Designing an antibody Fv against the E3 ubiquitin ligase TRIM40

The starting design was an antibody Fv set against loops and an adjoining helix of TRIM40 from the nasuta subgroup. Nothing was assayed: all structures and effects on binding were predicted by a model.

Target, possibly a single domain: MNADSDVCPICLCPKRRIVSIRCKHTFCKNCLKDYYAISDVKTCPMCRAPFEYYIRESFGSIRIVFLN

Starting design: VH: EVQLVESGGGLVQPGGSLRLSCAASGFPFKYYSINWVRQAPGKGLEWVGFIRGRRGGYTTEYSTSVKGRFTISRDNSKNTLYLQMNSLRAEDTAVYYCARGLLGNKADFWGQGTLVTVSS VL: DIQMTQSPSSLSASVGDRVTITCRASSSNNFLHWYQQKPGKAPKLLIYDISNLQSGVPSRFSGSGSGTDYTLTISSLQPEDFATYYCQQFEGMQVTFGQGTKLEIK

Structure prediction before any mutation:
Amino acid sequence: MNADSDVCPICLCPKRRIVSIRCKHTFCKNCLKDYYAISDVKTCPMCRAPFEYYIRESFGSIRIVFLN
Amino acid sequence: EVQLVESGGGLVQPGGSLRLSCAASGFPFKYYSINWVRQAPGKGLEWVGFIRGRRGGYTTEYSTSVKGRFTISRDNSKNTLYLQMNSLRAEDTAVYYCARGLLGNKADFWGQGTLVTVSS
Amino acid sequence: DIQMTQSPSSLSASVGDRVTITCRASSSNNFLHWYQQKPGKAPKLLIYDISNLQSGVPSRFSGSGSGTDYTLTISSLQPEDFATYYCQQFEGMQVTFGQGTKLEIK
Repeated sequence: MNADSDVCPICLCPKRRIVSIRCKHTFCKNCLKDYYAISDVKTCPMCRAPFEYYIRESFGSIRIVFLN
Repeated sequence: EVQLVESGGGLVQPGGSLRLSCAASGFPFKYYSINWVRQAPGKGLEWVGFIRGRRGGYTTEYSTSVKGRFTISRDNSKNTLYLQMNSLRAEDTAVYYCARGLLGNKADFWGQGTLVTVSS
Repeated sequence: DIQMTQSPSSLSASVGDRVTITCRASSSNNFLHWYQQKPGKAPKLLIYDISNLQSGVPSRFSGSGSGTDYTLTISSLQPEDFATYYCQQFEGMQVTFGQGTKLEIK
């Protein structure tokens, strides 16, 4: 598996306000939230691994935010 | 069903201008990036540019071969993509496709193309 | 700029053969896709993000690779697979296609 790109696969822009999901792929926070709300299949845009939360790292802490 | 239909191709002289249209239906157009890709007769595929969907702010990117001469725009109320081509050259002669860009800009649906011929 | 080198440029093969087509990119990422194009037709997406099979594409098609080297494999060539194949990468806000591989019947 290649290193994760600094371009968000959803918006095709440089990633902003980066979050990850359980498969370790990363996205813009708002892009991932919109994708999750719109998609019938709740799977990673990159590898199709299912997910129900994202992980946000800031200020040396980890926050888990559920999308359901 | 998803459909993309290009139109506006034709014969034009070098230095001329032409505007292509791509009519979209069967999907929520404003959320998708759309590419223009061209293919010269007997040659391979060449990317022209794309316009992003709503999350990307409808911004554009262009190949170096057309930047400054071509402009991509969209009218989301008409589900229509446009390619304005100025300062046309013989090497711009090609079939022009519009192609819907999904995640990672994979082009999962293509129109059938419209031919642009640039010749004196 | 992203440079895509696709090889071979043409290939002759028989029905039933295993065929491998390669694509070398100037930089690595996961946004690498494969397309099939038949004469007079628009391209058709086969493989996306290196190895994911597009819906409706037969399982004899597969994709692999990492770093800068990527392959499309057809495990048992069928008559309808004679076409031109292109790789495509999205990197640095640019889309680049390989030069194409024409697959012909032997």

Numbering is sequential along each chain, not by an antibody scheme. Binder residues are marked heavy or light, and unmarked residues are the target's.

At the centre of the site, target Leu12 lay among heavy Phe50, heavy Arg52, heavy Asn105 and light Phe90. Heavy Arg55 formed a salt bridge with Asp34 on the helix, and heavy Leu103 rested against Ile10, Tyr35 and Pro45. The light chain covered the target's N-terminal stretch and reached Met46 and Arg48.

1. Heavy Ser33 to His, heavy Arg55 to Asn and heavy Gly104 to Arg gave a predicted gain in affinity over the start. The serine had only grazed Leu12, whereas the histidine lay against Cys11 and Leu12 and hydrogen-bonded to the Ile10 backbone. Heavy Asn55 replaced the Asp34 salt bridge with a hydrogen bond and touched Cys31 instead of Asn30. Heavy Arg104 kept the glycine's backbone bond to Pro9 and added packing against Pro9 and Met46. Fuller packing may have helped, though no mutation could be credited alone. This design became the current lead.

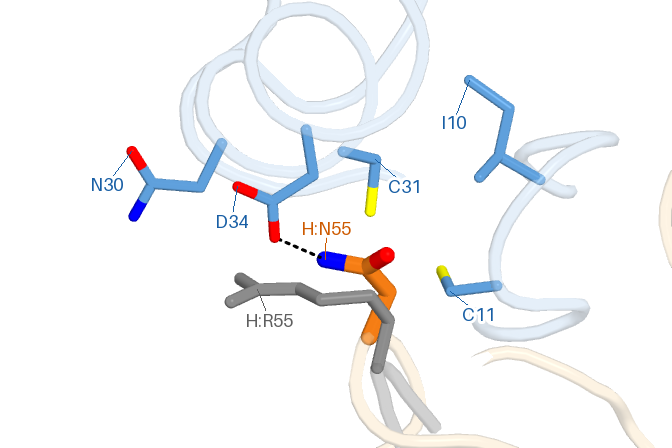
Heavy Arg55 to Asn near target Asn30, Cys31 and Asp34, with the old side chain gray, the new one orange and target residues blue. Here and below, any dashes link polar atoms that lie close in one sampled model; only those that persist from model to model count as bonds in the text.

2. With heavy Gly56 to Trp, predicted binding strength was far lower than for the current lead. The glycine had brushed Cys11 and Cys13, and the tryptophan variant could not be placed reliably. This loop position may have needed glycine's small size or backbone freedom.

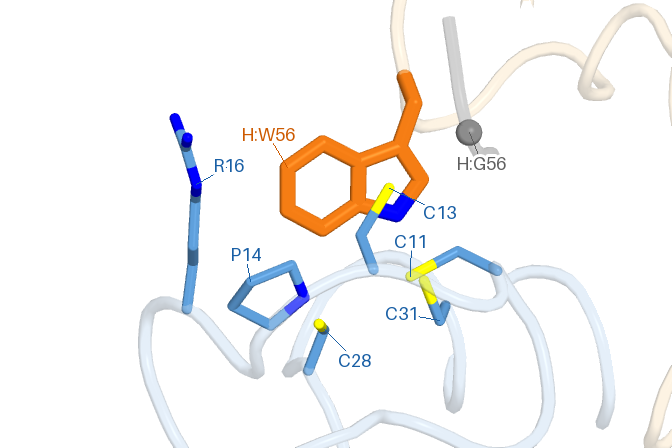
Heavy Gly56 to Trp, with target Cys11, Cys13 and Arg16.

3. For heavy Leu103 to Arg with heavy Arg104 to Tyr, the computed binding outlook was strongly negative. Heavy Arg103 lost the leucine's Ile10 contact but hydrogen-bonded to Tyr35 and the Pro45 backbone, while heavy Tyr104 kept its predecessor's contacts. Placing a charge on a largely nonpolar patch may have cost more than the new bonds repaid, but either mutation could have been responsible.

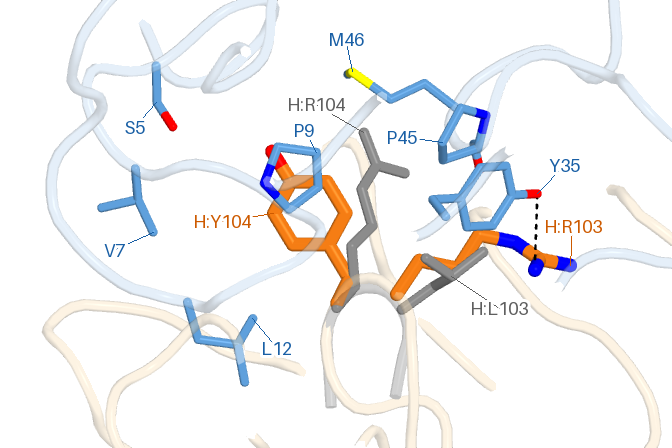
Heavy Leu103 to Arg and heavy Arg104 to Tyr, with target Pro9, Tyr35, Pro45 and Met46.

4. Heavy Tyr31 to Ser and heavy Phe50 to Ser left the modelled hold on the target much looser. The two rings had rested on Ile38 and Leu12, respectively. No dependable pose emerged for the variant, so lost hydrophobic cover was only a plausible explanation.

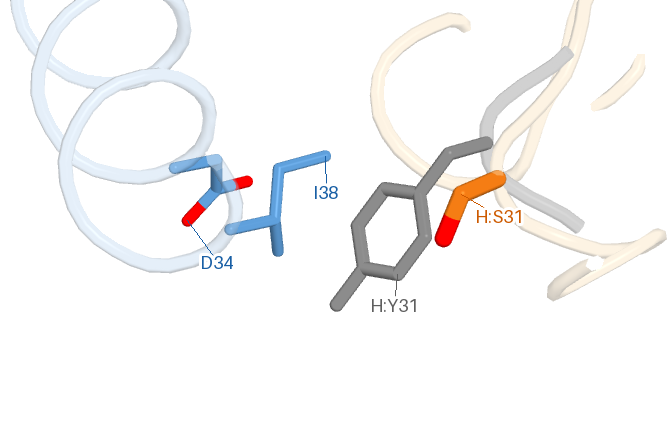
Heavy Tyr31 to Ser, laid onto the earlier design's pose, with target Asp34 and Ile38.

5. Heavy Asn55 to Thr, modelled against the target, gave essentially no change in affinity. Threonine gave up the hydrogen bond to Asp34 but stayed against it and Cys31, adding Ile10 and Cys11. Heavy Arg54 also gained a salt bridge to Asp34, so gains and losses may have cancelled. The asparagine was kept.

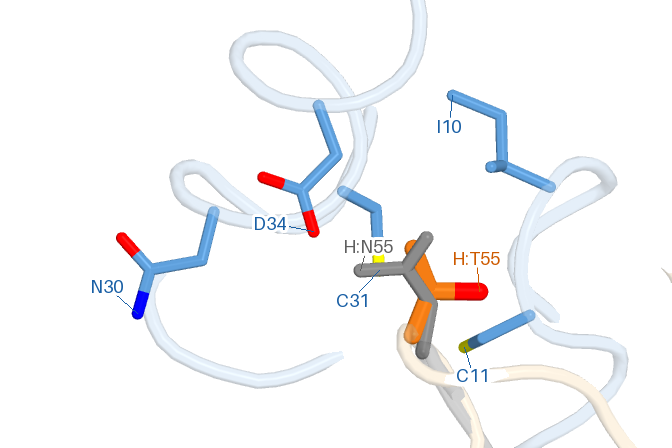
Heavy Asn55 to Thr, with target Ile10, Cys11, Cys31 and Asp34.

6. With heavy Arg52 to Phe, heavy Leu103 to Phe and heavy Arg104 to Val, predicted binding was far weaker than for the current lead. Heavy Arg52 had hydrogen-bonded to the Cys11 and Leu12 backbone, which a phenyl ring cannot do. The other two residues had covered Pro9, Ile10, Tyr35, Pro45 and Met46. The new pose was too uncertain to show which change mattered.

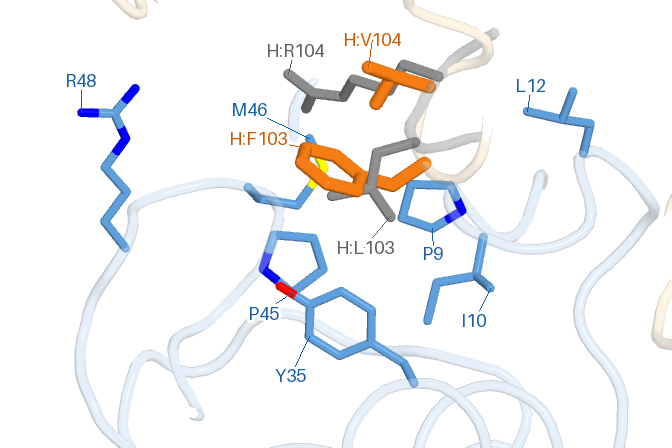
Heavy Leu103 to Phe and heavy Arg104 to Val, with target Pro9, Ile10, Tyr35 and Pro45.

7. For heavy Arg52 to Lys, heavy Asn55 to Tyr and heavy Lys106 to Pro, the predicted binding outlook was sharply negative. Heavy Lys52 kept the backbone bond to Leu12 but not to Cys11, and heavy Tyr55 still bonded to Asp34. Heavy position 106 made no lasting contact in either form, yet nearby heavy Arg104 lost its Pro9 bond and heavy Asn105 left Leu12. Proline may have distorted CDR-H3, although its effect was not isolated.

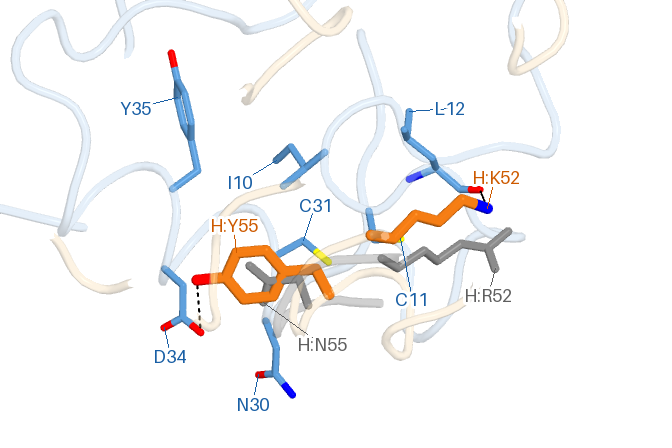
Heavy Arg52 to Lys and heavy Asn55 to Tyr, with target Cys11, Leu12, Cys31 and Asp34.

8. Heavy Tyr31 to Met, heavy Phe50 to Leu and light Tyr48 to Phe left the predicted hold about as it was. Methionine took over the packing against Ile38, the leucine lost the ring's contact with Leu12, and light position 48 still only skimmed Arg48. Neither heavy-chain ring therefore seemed essential when the replacement was hydrophobic. The current lead was retained.

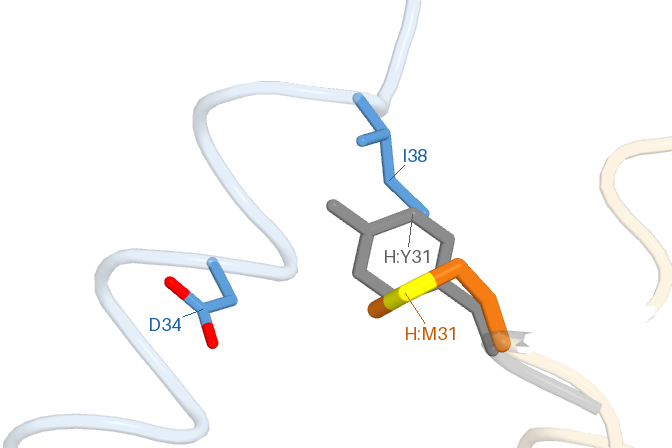
Heavy Tyr31 to Met, with target Asp34 and Ile38.

9. Light Tyr48 to Phe alone gave no appreciable change in computed affinity. The tyrosine had hydrogen-bonded to Arg48 at the start, but in the current lead it hardly reached that residue, and phenylalanine did likewise. The hydroxyl thus appeared dispensable. Heavy Arg104 came near the like charge of Arg48 without evident cost. The mutation was not carried forward.

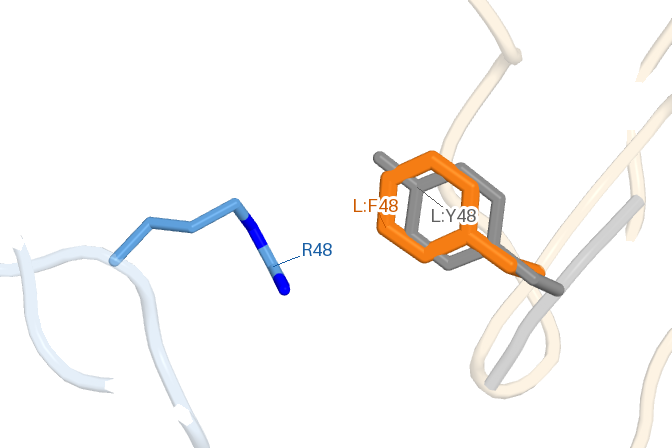
Light Tyr48 to Phe, with target Arg48.

10. With heavy Gly53 to Asn and heavy Gly57 to Arg, predicted binding strength was higher than for the current lead. Neither glycine had made a lasting contact. The asparagine just reached Ile10 and Cys11, and the arginine sat near Arg16, a normally repulsive pairing, so their own contacts explained little. Heavy Arg52 gained packing against Leu12 and heavy Asn55 against Cys11, suggesting that CDR-H2 had settled more favorably. Both mutations joined the current lead.

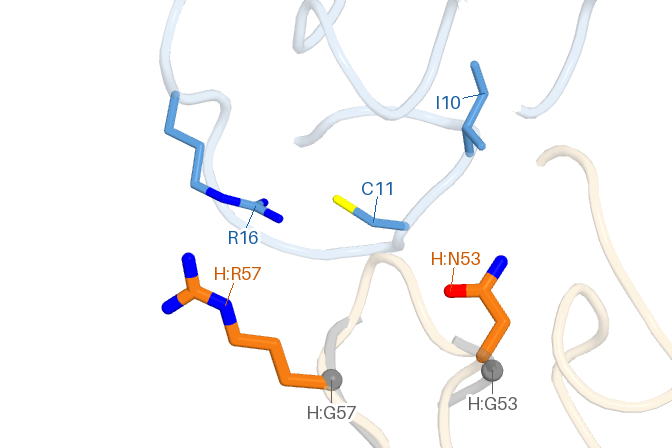
Heavy Gly53 to Asn and heavy Gly57 to Arg, with target Ile10, Cys11 and Arg16.

11. For light Val95 to Leu, the computed binding outlook was positive. Neither side chain steadily touched the target, so the effect was presumably indirect, perhaps through packing within the Fv. Light Asp49 gained a salt bridge to Arg48, heavy Pro28 met Ile38 and light Asn30 met Asn2. Meanwhile heavy Arg52 lost its Cys11 bond and heavy Arg104 left Met46. This design became the current lead.

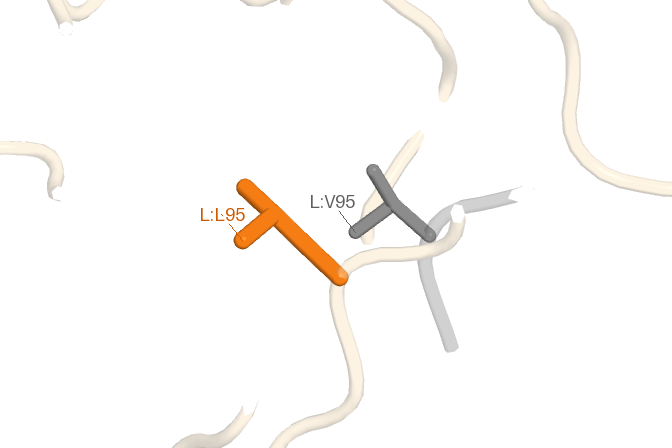
Light Val95 to Leu, with no target residue close enough to be drawn.

12. Heavy Arg104 to Lys left the predicted hold looser. Lysine kept the charge and the Pro9 contacts, but it lay against Met46 and bonded to that residue's backbone, whereas arginine had bonded to the backbone of Pro45. Among other shifts, light Phe31 left Met46 and light Met93 left Leu12. Charge alone was apparently insufficient, and the reach and shape of arginine's guanidinium group may have mattered.

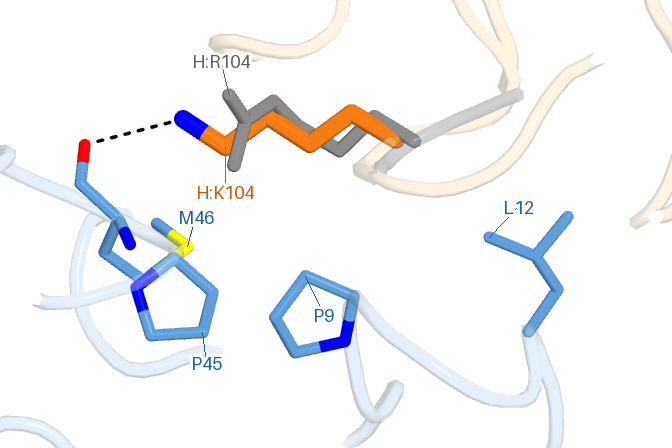
Heavy Arg104 to Lys, with target Pro9, Pro45 and Met46.

13. Heavy Pro28 to Thr, modelled against the target, gave about the same affinity. Threonine lost the proline's contact with Ile38 and heavy Leu102 came off Tyr35, while light Asn52 met Arg48. The proline's contact seemed minor or replaceable. The current lead stood.

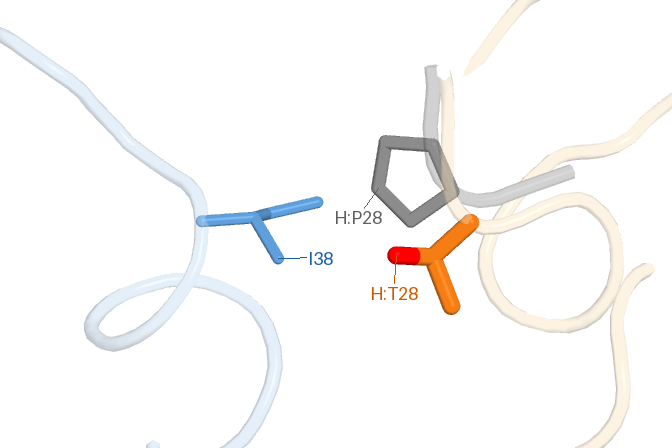
Heavy Pro28 to Thr, with target Ile38.

14. With heavy Arg104 to Ile, light Asn52 to Glu and light Met93 to Phe, expected binding strength was lower than for the current lead. The glutamate turned a glancing contact with Arg48 into a salt bridge, and the phenylalanine added Val7 to the existing Leu12 contact. The isoleucine touched Leu12 but lost both of arginine's bonds, to Pro9 and Pro45. That loss may have outweighed the new light-chain contacts, though the mutations were not separated.

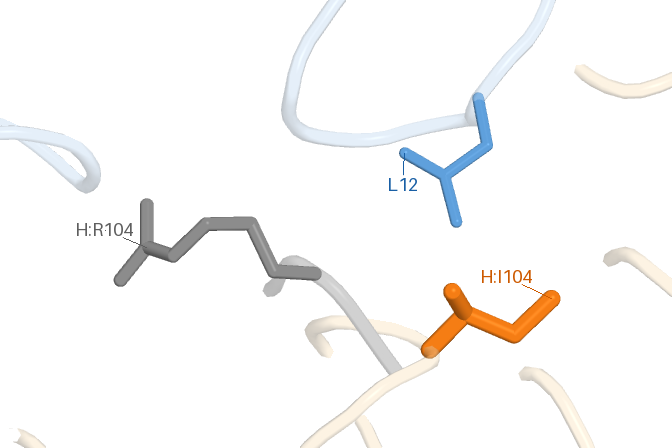
Heavy Arg104 to Ile near target Leu12, with the old binder laid onto the new pose.

15. For heavy Gly56 to Pro, the predicted binding outlook was negative. Proline pressed against Cys13, which glycine had only brushed. Some contacts appeared elsewhere, but heavy Arg52 lost its packing against Leu12 and heavy Asn55 left Cys31. Together with the tryptophan result, this suggested that the loop needed a small, flexible residue here.

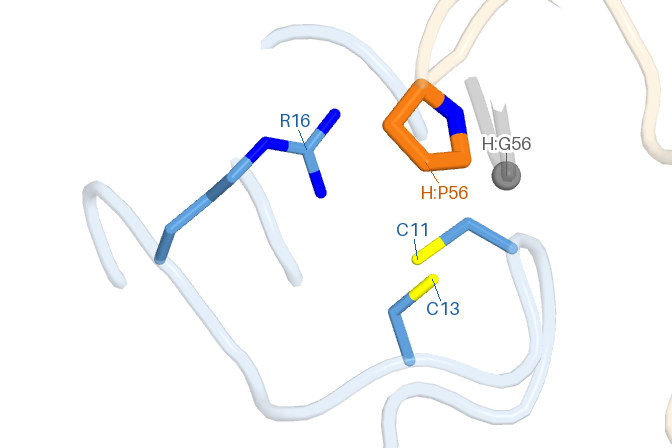
Heavy Gly56 to Pro, with target Cys11, Cys13 and Arg16.

16. Heavy His33 to Trp, light Phe31 to Val and light Asp49 to Tyr left the computed hold far looser. Tryptophan stayed against Cys11 and Leu12 but lacked histidine's bond to the Ile10 backbone. The shorter valine lost the ring's contacts with Asn2 and Met46, and the uncharged tyrosine only skimmed Pro45 and Arg48, with no salt bridge. Any of these losses could have contributed.

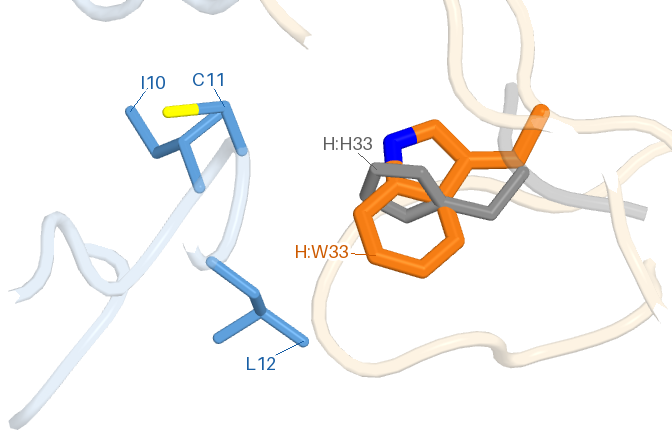
Heavy His33 to Trp, with target Ile10, Cys11 and Leu12.

17. Heavy Pro28 to Ile, heavy Asn55 to Trp and heavy Arg104 to Asp gave a large predicted loss in affinity. The isoleucine lost contact with Ile38. Tryptophan spread over Ile10, Cys11, Cys31, Asp34 and Ile38 without asparagine's hydrogen bond. Aspartate kept the Pro9 backbone bond and touched Met46, but lost the Pro9 packing and the Pro45 bond. The pose shifted, perhaps because of the added bulk or the reversed charge.

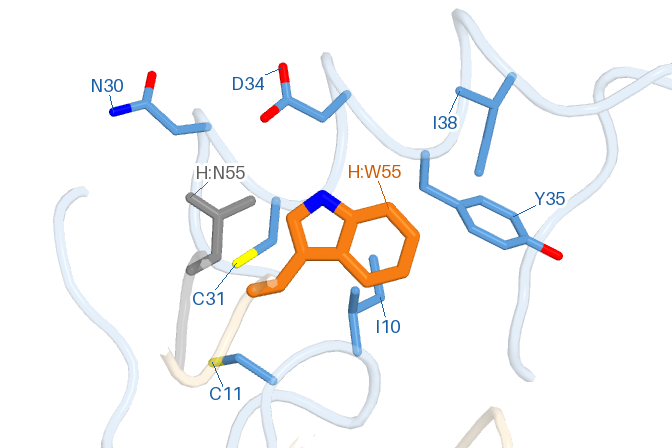
Heavy Asn55 to Trp, with target Ile10, Cys11, Cys31, Asp34 and Ile38.

Design 11 was the best overall, with a confidently modelled interface and far better predicted binding than the start. It carried heavy Ser33 to His, heavy Gly53 to Asn, heavy Arg55 to Asn, heavy Gly57 to Arg, heavy Gly104 to Arg and light Val95 to Leu.

Final design: VH: EVQLVESGGGLVQPGGSLRLSCAASGFPFKYYHINWVRQAPGKGLEWVGFIRNRNGRYTTEYSTSVKGRFTISRDNSKNTLYLQMNSLRAEDTAVYYCARGLLRNKADFWGQGTLVTVSS VL: DIQMTQSPSSLSASVGDRVTITCRASSSNNFLHWYQQKPGKAPKLLIYDISNLQSGVPSRFSGSGSGTDYTLTISSLQPEDFATYYCQQFEGMQLTFGQGTKLEIK

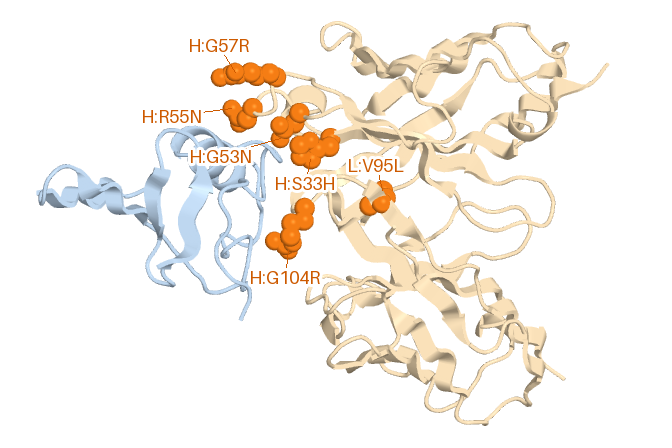
The whole final complex, with the target pale blue, the binder pale orange and side chains that differ from the start as orange spheres.

Against this target, the predictions favored a binder that hydrogen-bonded to the backbone from Pro9 to Leu12, using heavy His33, heavy Arg52 and the main chain of heavy Arg104, while surrounding the Leu12 side chain with nonpolar groups such as light Phe90 and light Met93. Around that core, the best design set heavy Leu102 and heavy Leu103 on Tyr35, light Phe31 on Met46 and the acidic light Asp49 opposite Arg48, though none of these supporting residues was tested alone. Heavy Asn53 and heavy Arg57 were favored as a pair.

Single mutations gave the clearest predicted preferences: arginine over lysine at heavy 104, glycine at heavy 56, leucine over valine at light 95, and either compact polar residue, asparagine or threonine, at heavy 55 beside Asp34. Heavy 28 and light 48 tolerated change, and heavy 31 and 50 accepted other hydrophobic side chains.

The predictions disfavored bulk or rigidity at heavy 56 and every design that replaced heavy Arg104. On the weaker evidence of combined mutations, they also argued against replacing heavy Arg52 or heavy Leu103, serines at heavy 31 and 50, large aromatics at heavy 33 or 55, and proline at heavy 106.